# Shaping a minibinder against actin-binding Rho-activating protein

The target was actin-binding Rho-activating protein from Bilateria, possibly a single domain of it.

Target sequence: MRGKDAHAHIGKEMEELCLVIRNTGKKEQDGQVRITFKQLFDRYVTISNKLVGVLLRARKYGLVDFEGEMLWQGKDDSVVITLFEDKDYPGIS

The site combined a helical surface bearing Leu56, Arg57, Lys60 and Tyr61, a loop carrying Glu69, Met70 and Trp72, and a few residues near the N-terminus. A 79-residue minibinder met it with two helices.

Starting binder: NLPEGTILTQADKDQLFVYAVNLIYSLAQKLMEETGMSMDEARRRALKAKRKLEKAIEESETAGEARRKIRRIIIEFLQ

Co-folded model of the target and the binder:
Amino acid sequence: MRGKDAHAHIGKEMEELCLVIRNTGKKEQDGQVRITFKQLFDRYVTISNKLVGVLLRARKYGLVDFEGEMLWQGKDDSVVITLFEDKDYPGIS
Amino acid sequence: NLPEGTILTQADKDQLFVYAVNLIYSLAQKLMEETGMSMDEARRRALKAKRKLEKAIEESETAGEARRKIRRIIIEFLQ
């Protein structure tokens, strides 16, 4: 047995994030999906504290991008998050 | 809940980072609610803690080492 349980778990969290962004955001002419932090936070309401940590790691892996070192509810409501549709997290099925 | 001596993979570190940052964010919100701490102060503490957590987790070799460092940073954050 390999250490795939941790990899699969973080992969599912990132896949869930990308799915929520894709389903809630707006696909723009460059092919990428954009959503404000407020829209994403409101959609993620039941796991909002989890959202910020997953966003930071998704950015590390190039799946999303956004301005700022961290995102804060209220202050950063208007910050745009971009999902890069041409990228996948390596551990997704 | 990995055994203390477990050698961390990068996936383990990513999970710990997500957990610890989400915990800091939740505790920051509780501090504002319970103590009246301003949003600016809560945010500044959270950023400081996040930077420390990221460095501490990436530098750790074992689960025990990482958990001890995370706990210390959380205690400091709540000061």

All structures and binding effects here were computed and would need experiments to confirm them. Each design was made from the incumbent, the best binder so far, and compared with it. Swaps always refer to the binder.

## The charged contacts around target Arg57 and Glu69

The first design combined D14F, A42N and R43P. Binder Asp14 had formed salt bridges with target Arg57 and Lys60 and a hydrogen bond with Tyr61. Binder Ala42 had grazed target Trp72, and binder Arg43 had rested against Trp72 and Lys75. The predicted interface was far worse than the incumbent's. No reliable pose emerged, but removing a well-paired charge and putting proline into a helix were both plausible causes.

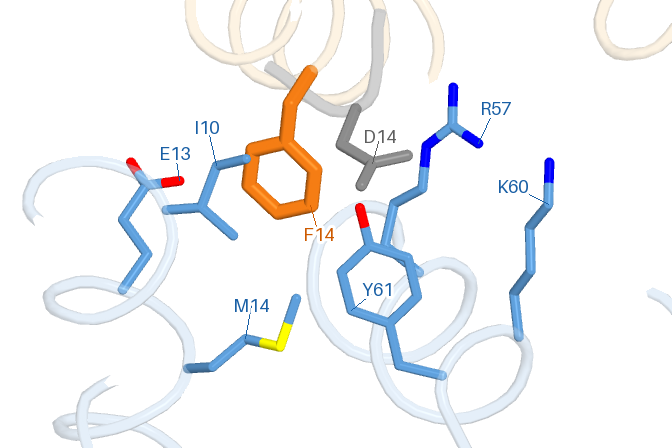
D14F near target Arg57, Lys60 and Tyr61, with the old side chain gray, the new one orange and target residues blue. Throughout, dashed lines are the polar contacts of just the one model drawn; the text counts only contacts that most of the models share.

Next came A11E, D14E and R51K. Binder Ala11 had touched target Ala6 and His7, binder Asp14 had held its polar network, and binder Arg51 had paired with target Glu69. One would expect this variant to bind much more weakly. Glu11 moved against target Ile10, Glu14 lost the bridge to target Arg57, and Lys51 hardly reached target Glu69. The swaps at 14 and 51 preserved charge, suggesting that side-chain geometry mattered too.

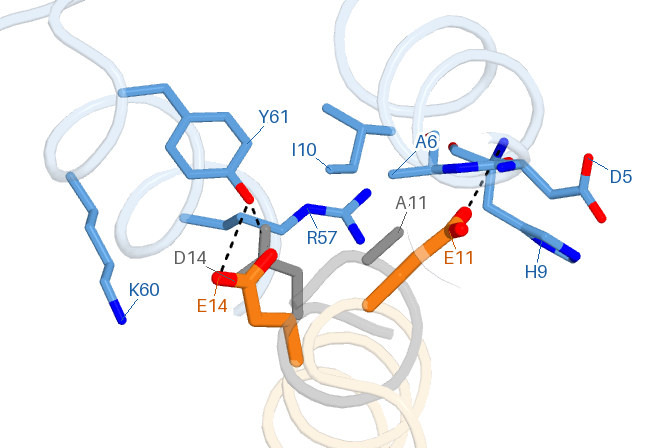
D14E and A11E near target Ala6, Ile10, Arg57, Lys60 and Tyr61.

R51L and E54R replaced the binder residues that bridged to target Glu69 and Arg57, respectively. The complex was predicted to form far less readily, and its pose was uncertain. Leucine cannot form a salt bridge, and the new arginine may have been repelled by target Arg57.

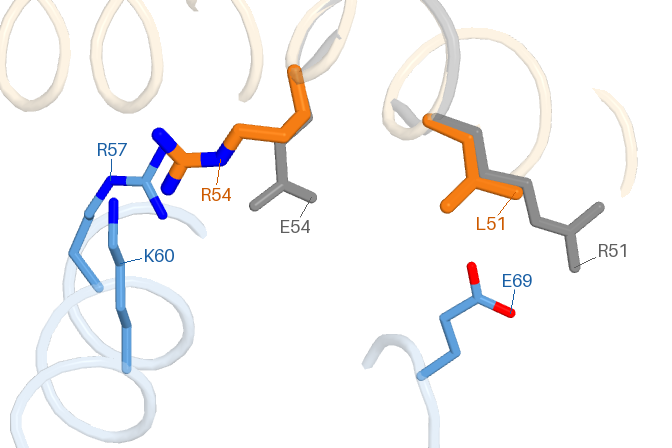
E54R and R51L, laid onto the incumbent's pose, near target Arg57, Lys60 and Glu69.

D14P, Y25L and M39W spanned the site. Besides Asp14, they replaced binder Tyr25, which lay against target Val52, Met70 and Trp72 and hydrogen-bonded to the Gln73 backbone, and binder Met39, another neighbor of Trp72. Predicted binding was much lower, with no dependable pose. Proline may have distorted helix 1, and leucine lacked tyrosine's reach and hydroxyl.

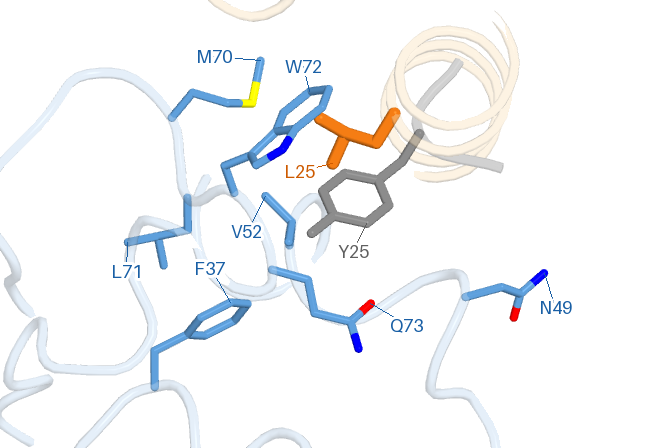
Y25L near target Val52, Met70, Trp72 and Gln73.

D14E, E54G and E58H changed three binder acids that all paired with target Arg57; Asp14 and Glu58 also reached target Lys60. The interface was computed to be far worse. The pose was again unresolved, though losing two negative charges opposite a basic patch, and adding a helix-loosening glycine, could account for the result.

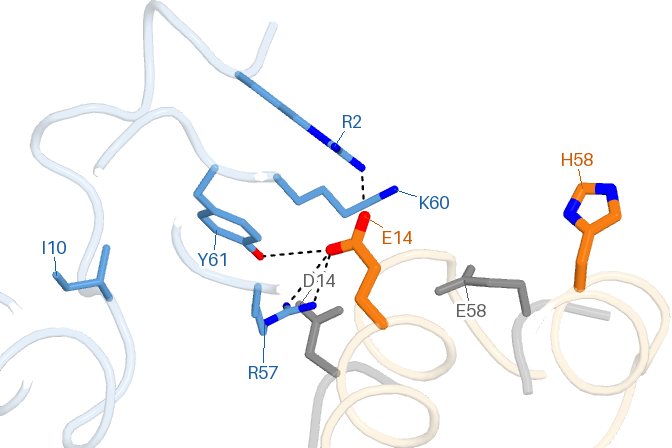
D14E and E58H near target Arg57, Lys60 and Tyr61.

## The nonpolar surface around target Met70 and Trp72

In the design with V21F, Q29I and E58K, the outgoing binder residues were Val21, which touched target Gly53, Gln29, which brushed target Gln73, and Glu58 from the acidic cluster. Weaker binding would be expected. Phe21 spread across target Val52, Leu56 and Met70, and Ile29 met target Gln73, but Lys58 found no partner and binder Glu54 lost its bridge. A positive charge near the basic patch may have outweighed the added packing.

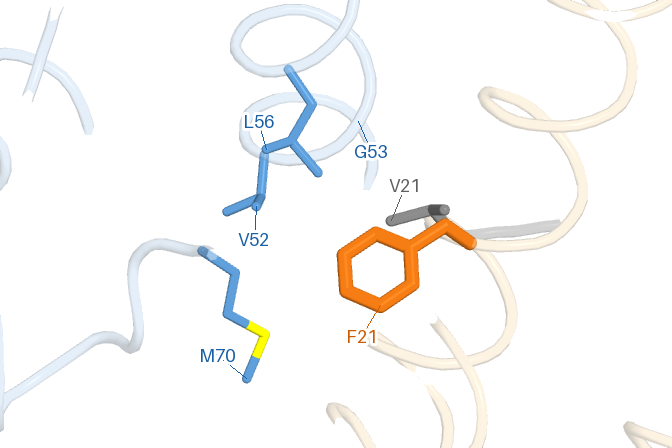
V21F near target Val52, Gly53, Leu56 and Met70.

F17D and A46W replaced binder Phe17, which lay on target Leu56 and Arg57, and binder Ala46, which sat against target Trp72. The modelled complex formed far less readily. Asp17 bridged to target Arg57 but abandoned Leu56, while Trp46 reached target Val52, Leu56, Met70 and Trp72. Binder Asp14, Lys50 and Glu54 all lost salt bridges, so the bulky ring may have shifted the helices.

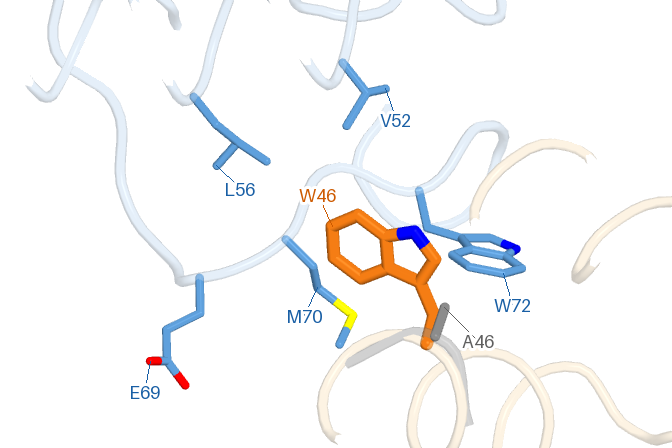
A46W near target Val52, Leu56, Met70 and Trp72.

D14W, S26H and A46F put rings in place of binder Asp14 at the basic patch, Ser26 beside target Asn49, and Ala46 beside target Trp72. Computed binding was much lower. His26 hydrogen-bonded to the target Asn49 backbone and Phe46 added target Met70, while Trp14 merely leaned on target Ile10 and Arg57. The new contacts apparently could not replace the aspartate's network, and position 46 may again have been crowded.

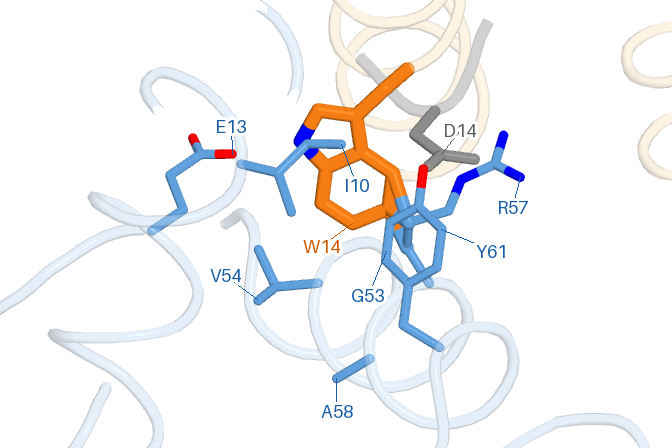
D14W near target Ile10, Arg57 and Tyr61.

F17W, Y25R and Q29V followed. Binder Phe17 had covered target Leu56 and Arg57, binder Tyr25 had nestled by target Val52, Met70 and Trp72, and binder Gln29 had skimmed target Gln73. The predicted interface was about equal to the incumbent's, which stayed in place. Trp17 kept the old contacts and added target Gly53, while Val29 had no lasting partner. Arg25 kept tyrosine's packing and hydrogen-bonded to the target Leu71 backbone, suggesting that a long side chain with a polar tip could do much the same job.

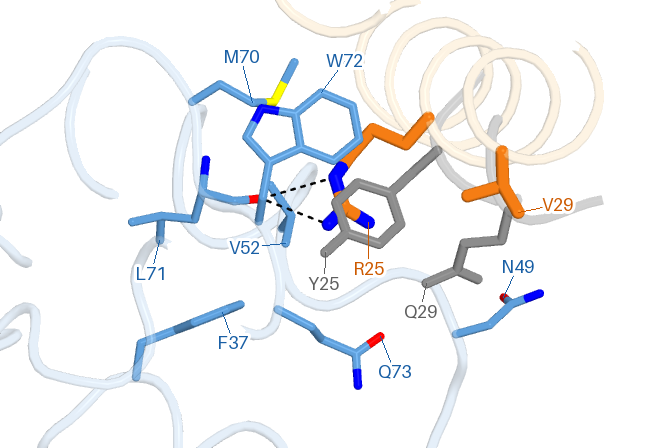
Y25R and Q29V near target Val52, Met70, Leu71, Trp72 and Gln73.

## The target's N-terminal region and basic patch

A11V, F17I and E58D altered the binder's contacts with target Ala6 and His7, Leu56 and Arg57, and Arg57 and Lys60, respectively. One would expect a weaker grip. Val11 kept only target His7, Ile17 only target Arg57, and Asp58 no steady contact. Both isoleucine and aspartate probably lacked the reach of their predecessors.

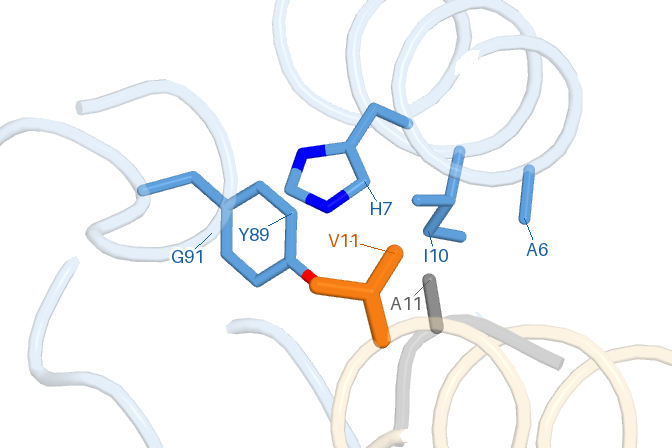
A11V near target Ala6, His7 and Ile10.

Q15F and E58L replaced binder Gln15, which touched target Ala6 and His9, and the salt-bridging Glu58. The complex was predicted to form about as readily, and the incumbent remained. Phe15 rested on target His9, Leu58 had no stable contact, and binder Glu54 lost its bridge to target Arg57. These helix 2 bridges therefore seemed dispensable, unless new packing elsewhere had offset their loss.

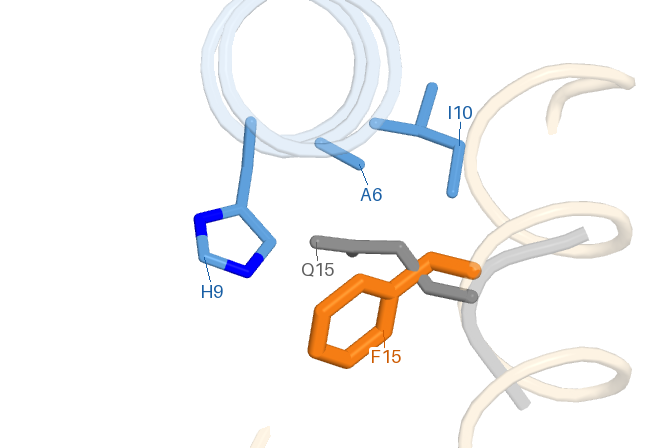
Q15F near target Ala6, His9 and Ile10.

D14Y, F17M and K50Y changed both binder Asp14 and Phe17 beside target Arg57, along with binder Lys50, a partner of target Glu69. Modelled binding was much lower. Tyr14 only touched target Lys60, Met17 made no steady contact, and Tyr50 settled on target Leu56 and Met70. Binder Asn22 also lost a hydrogen bond to the target backbone. Trading so many polar links for packing was the likely cost.

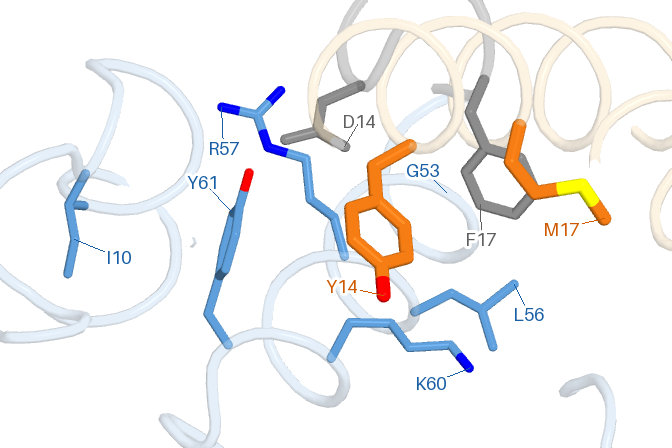
D14Y and F17M near target Leu56, Arg57, Lys60 and Tyr61.

F17N, E54Y and E58T removed the binder ring lying on target Leu56 and Arg57, plus two acids paired with Arg57. The computed interface was far worse. None of the replacements held a contact, and even binder Asp14 lost its bridge to target Arg57. Stripping both nonpolar cover and negative charge probably left this region poorly matched.

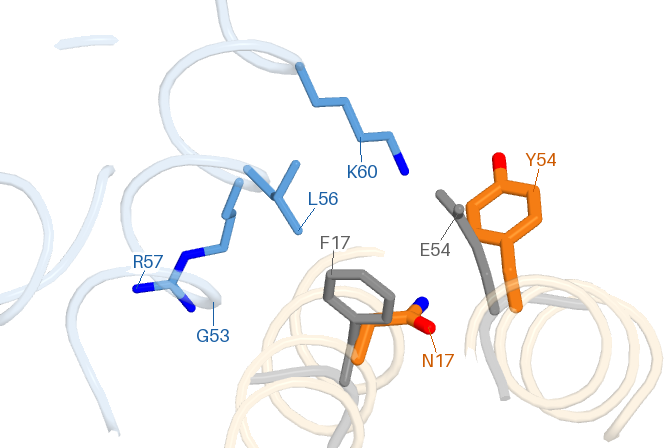
F17N and E54Y near target Leu56, Arg57 and Lys60.

## The binding face of helix 1 and its surroundings

V21F returned, now with Q29M. Binder Val21 had reached only target Gly53, and binder Gln29 had scarcely met target Gln73. This variant would be expected to bind more tightly, and it became the incumbent. Phe21 again covered target Val52, Leu56 and Met70, while Met29 lay against target Trp72. Both plausibly buried more nonpolar surface. The earlier V21F design had probably been held back by Lys58 or Ile29, though no swap was tested alone.

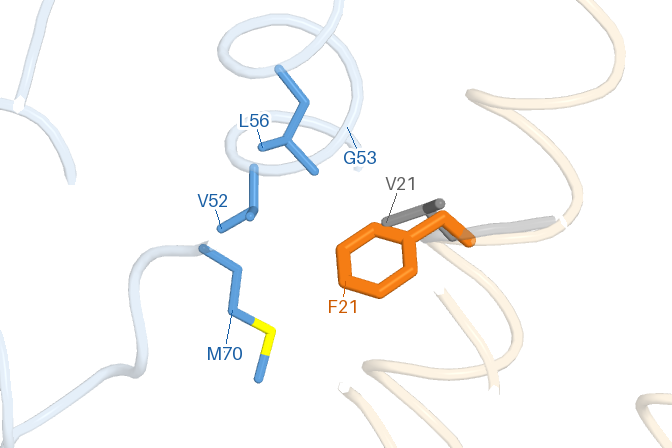
V21F beside target Val52, Gly53, Leu56 and Met70.

On this new background came D14E, Q15R and V18D. Binder Asp14 now bridged to target Lys60 while touching Arg57 and Tyr61. Binder Gln15 touched target Ala6 and His9, and binder Val18 sat among target Ile10, Lys50, Gly53, Val54 and Arg57. The complex was predicted to form less readily. Glu14 and Asp18 both paired with target Arg57, but Arg15 made only glancing contacts and binder Phe17 lost its packing. Position 18 seemed better served by a nonpolar side chain than by another salt bridge.

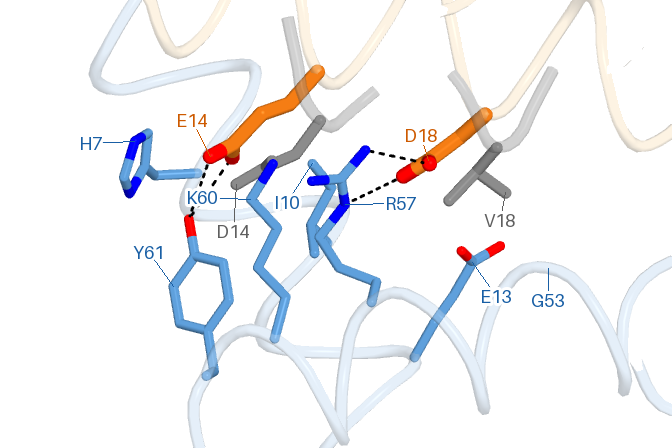
D14E and V18D near target Ile10, Gly53, Arg57, Lys60 and Tyr61.

L2E and R43Y replaced binder Leu2, a loop residue touching target Arg2, and binder Arg43, which lay on target Trp72 and Lys75. Predicted binding was lower. Glu2 gained a salt bridge to target Arg2 and Tyr43 added target Met70, while binder Val18 and Ala42 lost some packing. These contacts offered no clear explanation.

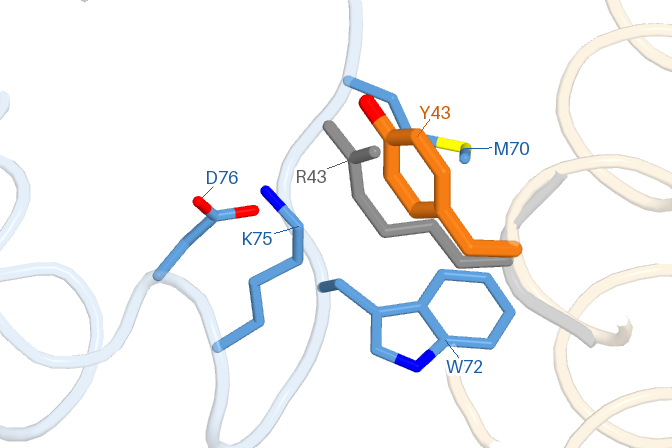
R43Y near target Met70, Trp72 and Lys75.

F17L, F21Y and E58Q altered binder Phe17 on target Leu56 and Arg57, binder Phe21 on target Val52, Leu56 and Met70, and binder Glu58 opposite target Lys60. The modelled interface was far worse. Leu17 lost target Leu56, Tyr21 left target Val52 and Met70, and Gln58 found no partner. The added hydroxyl may have been unwelcome on that nonpolar surface, with the smaller leucine compounding the loss.

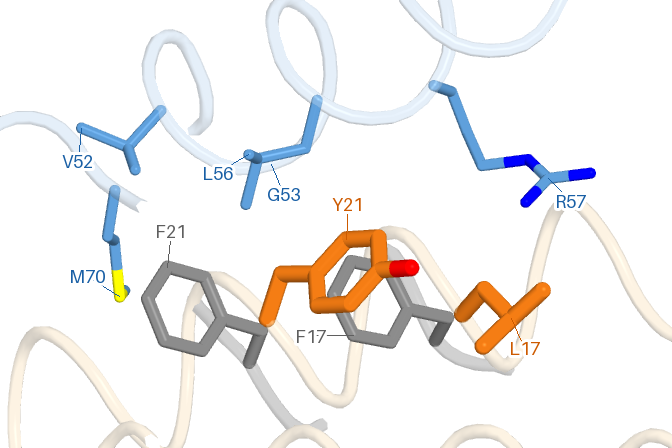
F21Y and F17L near target Val52, Gly53, Leu56, Arg57 and Met70.

Another design combined A11E, V18I and Y19E. Binder Ala11 had touched target Ala6 and His7, binder Val18 had filled the space by target Gly53 and Val54, and binder Tyr19 had made no steady contact. One would expect tighter binding, and this design became the incumbent. Glu11 met target Gly11, Ile18 kept most of valine's contacts, and Glu19 bridged to target Lys50 despite lying near target Glu13. The new charge pair and a fuller fit at 18 were plausible contributors, but could not be separated.

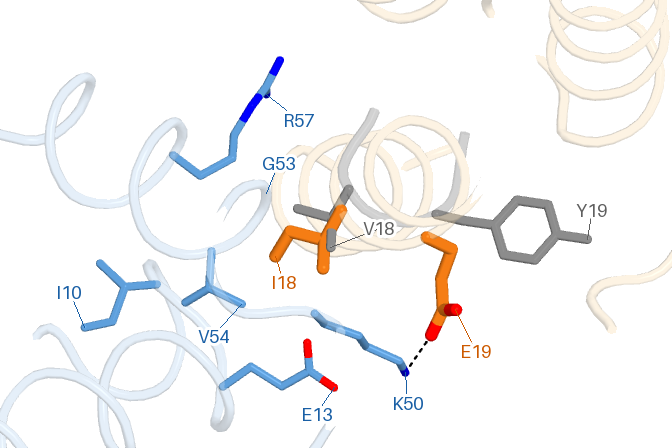
V18I and Y19E near target Glu13, Lys50, Gly53, Val54 and Arg57.

## The whole interface

That last design was the best overall, carrying V21F, Q29M, A11E, V18I and Y19E. Its interface was confidently modelled, and its predicted binding was far better than the starting binder's.

Final binder: NLPEGTILTQEDKDQLFIEAFNLIYSLAMKLMEETGMSMDEARRRALKAKRKLEKAIEESETAGEARRKIRRIIIEFLQ

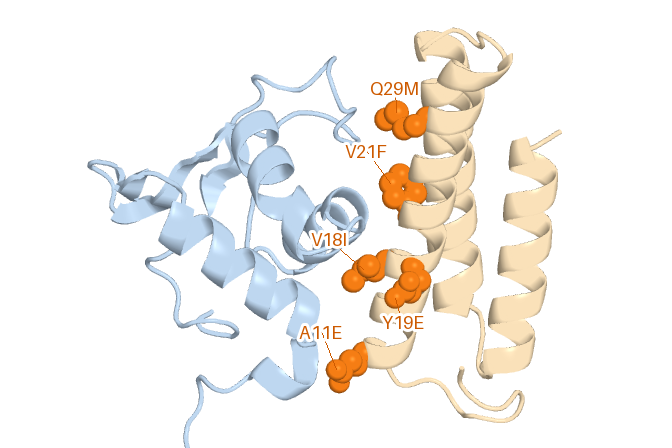
The final complex, with the target pale blue, the binder pale orange and side chains that differ from the start shown as orange spheres.

Because swaps always came in groups, lessons about single positions remained inferences. The predictions favored a nonpolar center on the binder: phenylalanine at 21 over target Val52, Leu56 and Met70, isoleucine at 18 against target Gly53 and Val54, and a large aromatic at 17 over target Leu56 and Arg57. Around target Trp72, they favored methionine at 29, a small residue at 46, and a long side chain able to hydrogen-bond at 25. Binder Asn22, never swapped, supplied hydrogen bonds to the target backbone.

At the edges, the predictions favored matched charges: binder Asp14 facing target Arg57 and Tyr61, binder Glu19 facing target Lys50, and binder Lys50 and Arg51 facing target Glu69. They argued against replacing Asp14, even with glutamate, and against helix prolines, positive charges at 54 or 58, bulky rings at 46, smaller residues at 17, and polar groups at 18 or 21.